Engineer: The binder covers an exposed loop and its neighbouring helices on a Bacteroidota chorismate mutase.

The target sequence is MKLYSRTLFLFSTCLLSHAMLFAQETTPKAPDSSLNTLQINRKKIDSLDKQLMRLIGEREIAVREIGIYKAKNNIPPLQAGRFRQVLEKSIIAGEKEGLSANFVTEMMNAIHKESLRIEDEIKLKFHGK

The starting minibinder, 63 residues long, is MDFREYLRTLSSEELMQLLRYFMKYLSPDNNEGNYKLTAALEIYRERNPGDPEAEEIYIQASY

A model of the two together, with the target as the first chain:
Amino acid sequence: MKLYSRTLFLFSTCLLSHAMLFAQETTPKAPDSSLNTLQINRKKIDSLDKQLMRLIGEREIAVREIGIYKAKNNIPPLQAGRFRQVLEKSIIAGEKEGLSANFVTEMMNAIHKESLRIEDEIKLKFHGK
Amino acid sequence: MDFREYLRTLSSEELMQLLRYFMKYLSPDNNEGNYKLTAALEIYRERNPGDPEAEEIYIQASY
């Protein structure tokens, strides 16, 4: 009976000590304002993602201005090969940033489809029918 | 007959062959040809909503 009690106590003491060491390893120090590499780079990615969304939104505004200009200047809404020209420039620019042509192609296609979806919704809204 | 009336006489298969021809041979700067492309694609998409090849042409020629 005493042997079992001492064994259980040692096992419980070991578990509590392990839990305390684990808790100490996971508990942040009180007010050290320094950021670790993980926190620094997560903040950087968050900031860059916000900038990326803003730039895509600005691009959409430019696409709408092109559509307005075409309508005012008797330029056809569709022009064969037009997106290929845009994509070729984007692949060249992406290469300078270390991005693969396949990634740039997939990204630019997605952005372009979203631009077209937005423009189609605007046309339906102003058509009113 | 004007060009849109001509296009409406074509089958969907004939329209798609014409669209493939336009996408292969038209220059971006050929405004007359690109108005014809626009009209042909509009008629095709009305007849064949959601056709994947037509949607790809719309994407490649837009902007």

Analyst: Every structure and binding outcome here is a computer prediction, not a measurement. Each round compares a binder mutation with the incumbent, the best design so far.

Engineer: Rank phenylalanine in place of Tyr35 against the start: which binds more strongly?

Analyst: The variant is predicted to be far stronger and becomes the incumbent. On the binder's third helix, it keeps the packing against target Asn74, Ile75 and Pro76 but gives up tyrosine's hydrogen bonds. Those bonds may not repay the cost of stripping water from the hydroxyl.

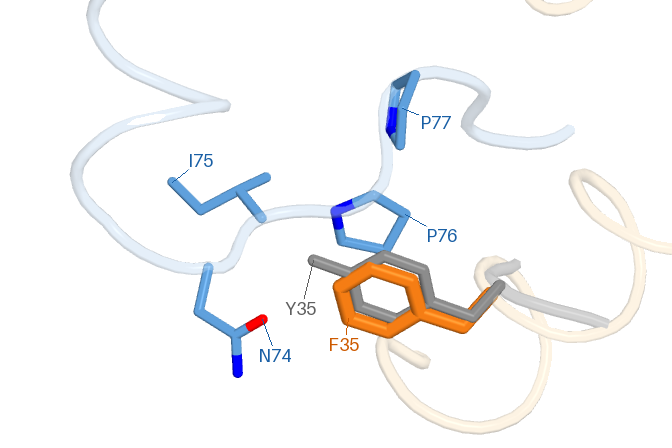
Phenylalanine (orange) in place of Tyr35 (gray), with target Asn74, Ile75, Pro76 and Pro77 (blue). Here and below, any dashes link polar atoms that lie close in one sampled model; the text counts only contacts that most of the models share.

Engineer: Does tryptophan in place of Leu26 weaken or strengthen the association?

Analyst: It weakens it greatly in the model. This loop leucine only grazes target Ala80, and with tryptophan the binder cannot be placed reliably. The large ring may not fit.

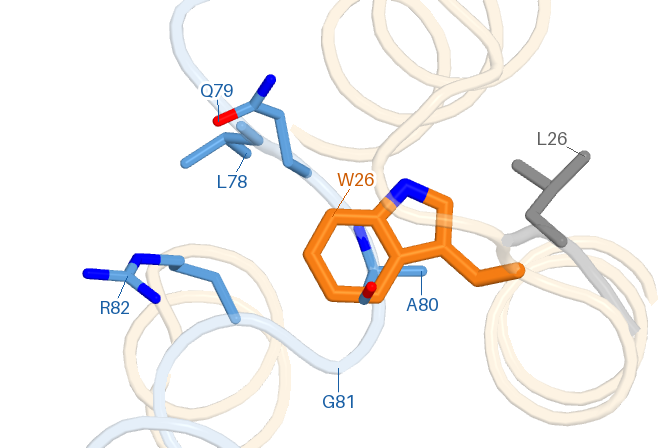
Tryptophan in place of Leu26, overlaid on the earlier pose, with target Leu78 through Arg82.

Engineer: What happens to the binder's grip with tyrosine in place of Asn31?

Analyst: The predicted grip strengthens, and the mutation is kept. Asparagine, in the third helix, touches target Pro76; tyrosine also reaches Ile75, probably covering more of that nonpolar patch.

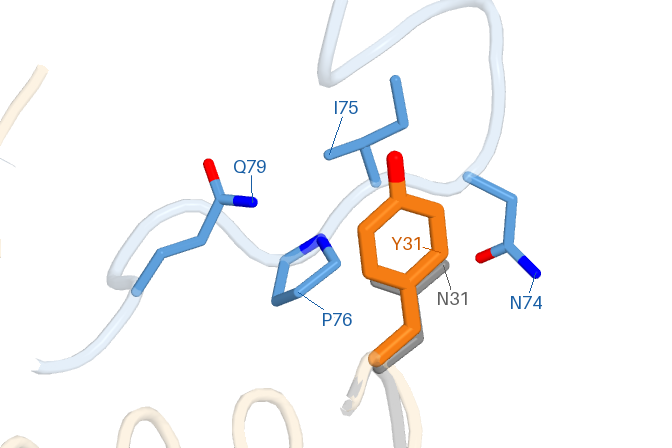
Tyrosine in place of Asn31, with target Asn74, Ile75, Pro76 and Gln79.

Engineer: Can you tell me whether lysine in place of Gln60 improves or worsens binding?

Analyst: It worsens predicted binding sharply. This fourth-helix position loses its backbone hydrogen bond with target Phe83, and contacts shift elsewhere, including binder Tyr58 no longer packing against target Asp120. Lysine has the same backbone atoms, so the binder presumably settles differently.

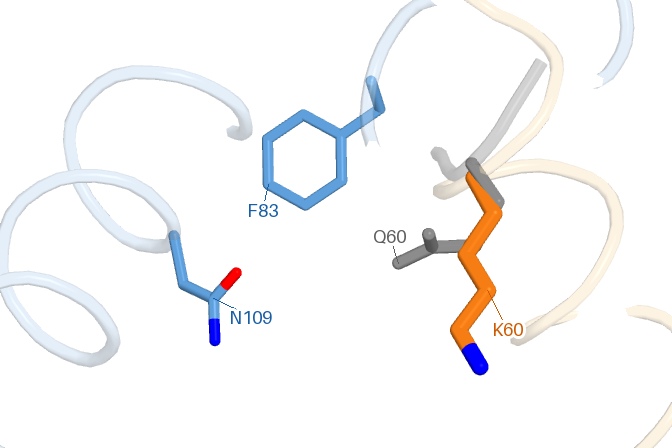
Lysine in place of Gln60, with target Phe83 and Asn109.

Engineer: Explain what methionine in place of Leu26 does to binding.

Analyst: It badly impairs modelled binding. Either side chain just brushes target Ala80, so local contacts don't explain it. Elsewhere, binder Thr38 and Gln60 lose hydrogen bonds to the target backbone, which may contribute.

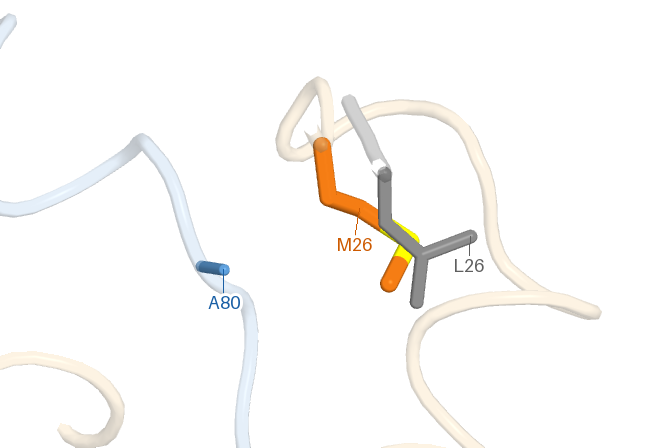
Methionine in place of Leu26, with target Ala80.

Engineer: True or false: glutamine in place of Phe35 would outperform the incumbent.

Analyst: False, it is predicted to fall far short. Phenylalanine lies along target Asn74 through Pro77, whereas glutamine yields no dependable binding arrangement. A flexible, polar amide seems a poor substitute for the ring.

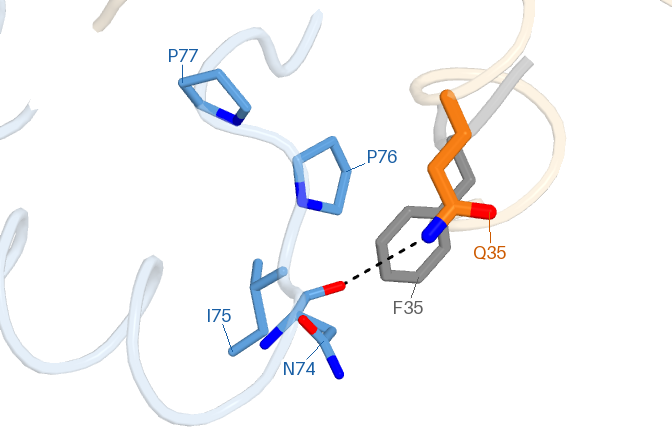
Glutamine in place of Phe35, with target Asn74 through Pro77.

Engineer: Which binds more strongly, the incumbent or a variant with tryptophan in place of Pro28?

Analyst: The incumbent, by a wide predicted margin. The backbone hydrogen bond to target Gln79 survives, and tryptophan adds no packing. The contacts leave the drop unexplained, though proline's rigidity may shape this binder loop.

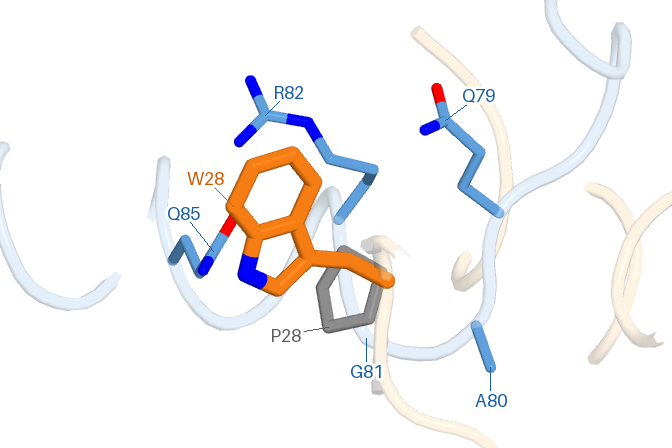
Tryptophan in place of Pro28, with target Gln79 through Arg82 and Gln85.

Engineer: Does tyrosine in place of Ile59 weaken or strengthen the association?

Analyst: It weakens the computed association. Isoleucine, on the fourth helix, rests against target Lys113 and Leu116. Tyrosine adds packing with target Phe83 and His112 and hydrogen bonds to Asn109, but burying its hydroxyl may cost more than these return.

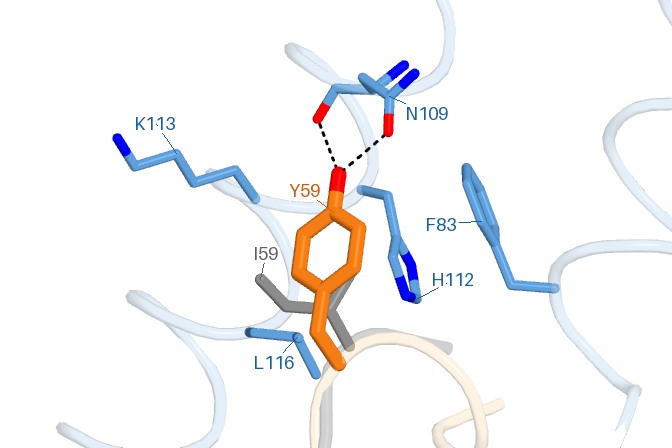
Tyrosine in place of Ile59, with target Phe83, Asn109, His112, Lys113 and Leu116.

Engineer: Would tyrosine in place of Phe35 loosen or tighten the grip?

Analyst: It loosens the predicted grip, so phenylalanine stays. Hydrogen bonds to target Asn74 and Ile75 return, with the same packing partners. As in the first round, the hydroxyl looks like a net cost.

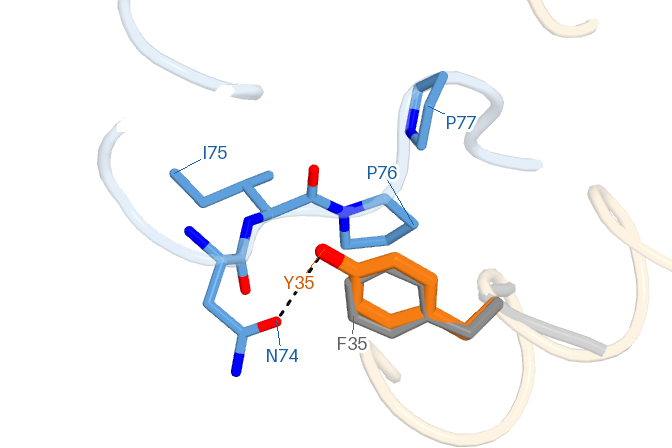
Tyrosine in place of Phe35, with target Asn74 through Pro77.

Engineer: Does serine in place of Leu41 improve or worsen binding?

Analyst: It is expected to worsen it greatly. From the third helix, leucine presses against target Leu78, which small, polar serine scarcely reaches. That lost hydrophobic contact is the likely cause, though binder Tyr63 also loses its backbone hydrogen bond to target Arg82.

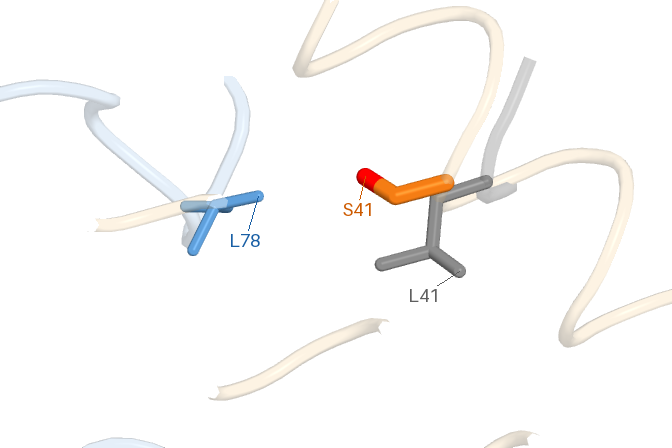
Serine in place of Leu41, with target Leu78 and the old binder overlaid on the new pose.

Engineer: Explain what phenylalanine in place of Ile59 does.

Analyst: It enhances predicted binding and joins the incumbent. The ring keeps isoleucine's contacts and adds packing against target Phe83, Asn109 and His112. It apparently fills this space without the penalty of tyrosine's hydroxyl.

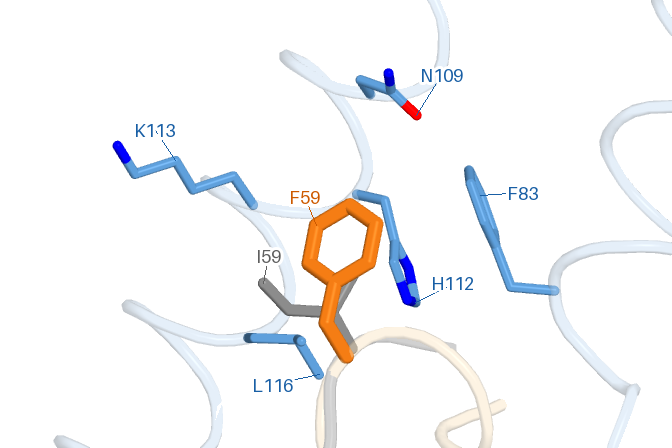
Phenylalanine in place of Ile59, with target Phe83, Asn109, His112, Lys113 and Leu116.

Engineer: True or false: isoleucine in place of Phe35 would beat the incumbent.

Analyst: False, it underperforms badly in the model. Isoleucine loses target Asn74 and Ile75 and hardly meets Pro76, while binder Tyr31, Asn34 and Thr38 also lose packing. Being hydrophobic seems insufficient here.

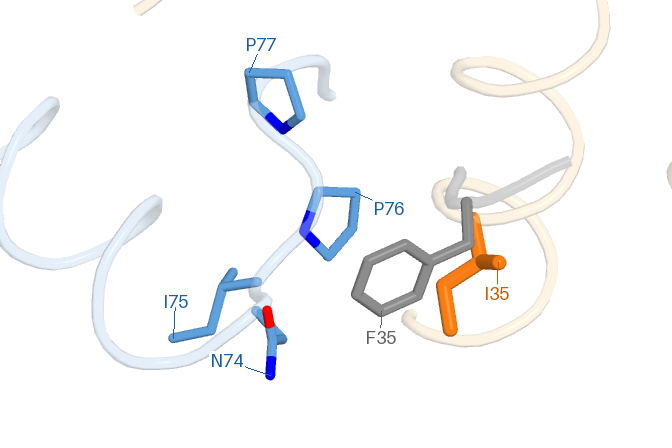
Isoleucine in place of Phe35, with target Asn74 through Pro77.

Engineer: Rank methionine in place of Pro28 against the incumbent.

Analyst: The incumbent is predicted to bind more strongly. Methionine keeps the backbone hydrogen bond and adds packing with target Gln79, Gly81, Arg82 and Gln85. Perhaps that only partly offsets losing proline's stiffness, which would fit tryptophan's larger drop.

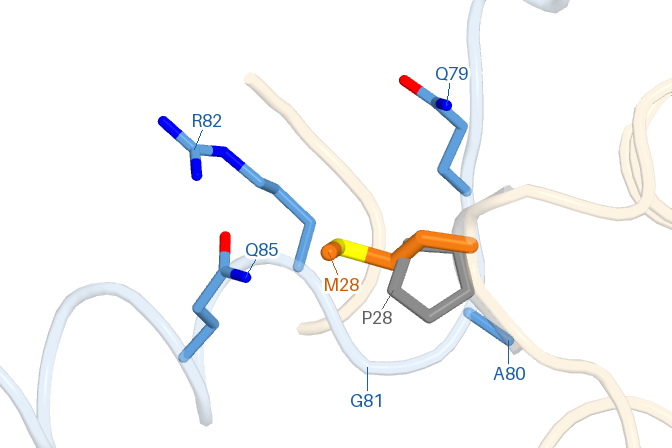
Methionine in place of Pro28, with target Gln79 through Arg82 and Gln85.

Engineer: Does isoleucine in place of Leu41 weaken or strengthen the association?

Analyst: It weakens the modelled association severely. Contact with target Leu78 nearly vanishes, and binder Thr38 stops packing there too. Isoleucine matches leucine's size but branches nearer the backbone, so, as with serine, reach is probably the problem.

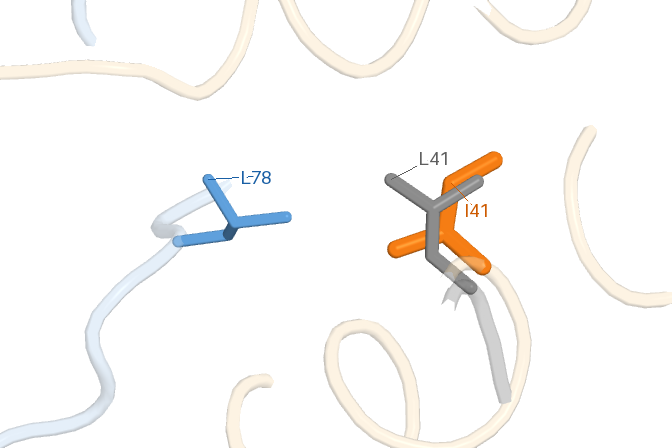
Isoleucine in place of Leu41, with target Leu78.

Engineer: How does the grip respond to serine in place of Asn34?

Analyst: It is predicted to weaken greatly. This third-helix position still touches target Pro76 and Gln79 but loses its hydrogen bond to the backbone of target Ala80. Serine is probably too short to make it.

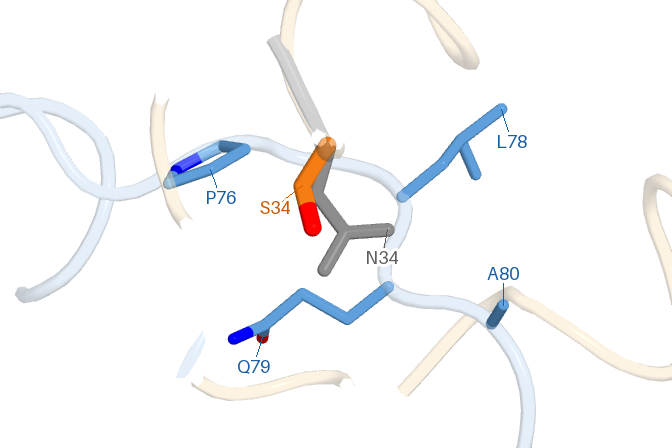
Serine in place of Asn34, with target Pro76, Leu78, Gln79 and Ala80.

Engineer: Can you tell me whether tryptophan in place of Phe59 improves or worsens binding?

Analyst: It makes computed binding far worse. Tryptophan meets the same target residues, while binder Ser62 loses contact with target Leu116. The bigger ring may crowd the site, although the contacts don't establish that.

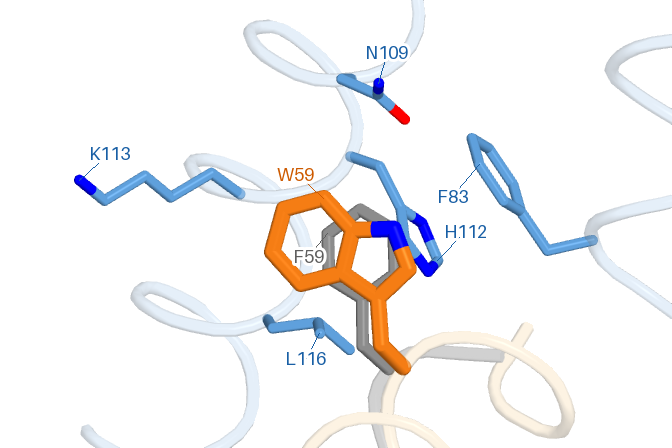
Tryptophan in place of Phe59, with target Phe83, Asn109, His112, Lys113 and Leu116.

Engineer: Explain the effect of methionine in place of Phe35.

Analyst: It strongly impairs predicted binding. Methionine retains target Pro76 but loses Asn74 and Ile75, and binder Thr38 lets go of target Leu78. Despite new contacts elsewhere, a flexible chain apparently cannot replace the flat ring.

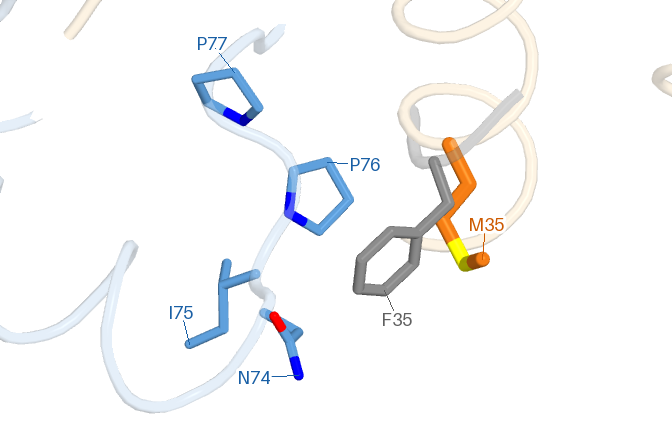
Methionine in place of Phe35, with target Asn74 through Pro77.

Engineer: Which design comes out best overall?

Analyst: The one with tyrosine in place of Asn31 and phenylalanine in place of both Tyr35 and Ile59. Its interface is modelled with confidence, and it is predicted to bind far more strongly than the start.

Its sequence is MDFREYLRTLSSEELMQLLRYFMKYLSPDNYEGNFKLTAALEIYRERNPGDPEAEEIYFQASY

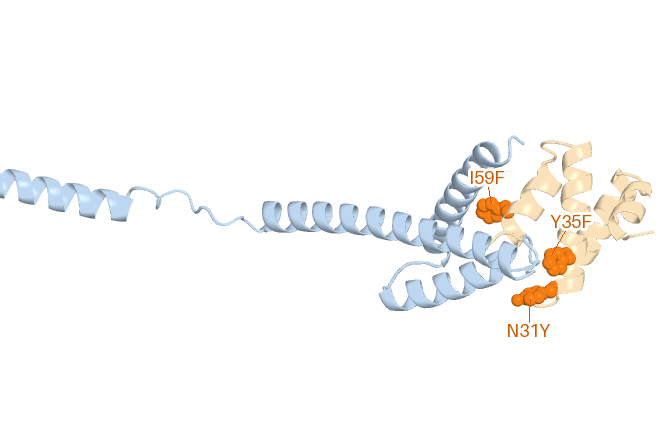
The final complex, with the target pale blue, the binder pale orange and side chains that differ from the start as orange spheres.

Engineer: What does this target want from a binder?

Analyst: Along the target loop from Asn74 to Pro76, the predictions favor aromatic rings: binder Tyr31 and Phe35. They favor another plain ring, binder Phe59, between target Phe83 and the helix bearing His112 and Leu116. They also favor keeping binder Leu41 to reach target Leu78, binder Asn34 and Gln60 for hydrogen bonds to the target backbone, and Leu26 and Pro28 in the binder's loop.

On the binder, they disfavor a hydroxyl on the ring at 35 or 59, nonaromatic residues at 35, tryptophan at 59, lysine at 60 and shorter reach at 34 or 41. Extra contacts alone don't ensure better predicted binding; the side chain's shape and polarity appear to matter more.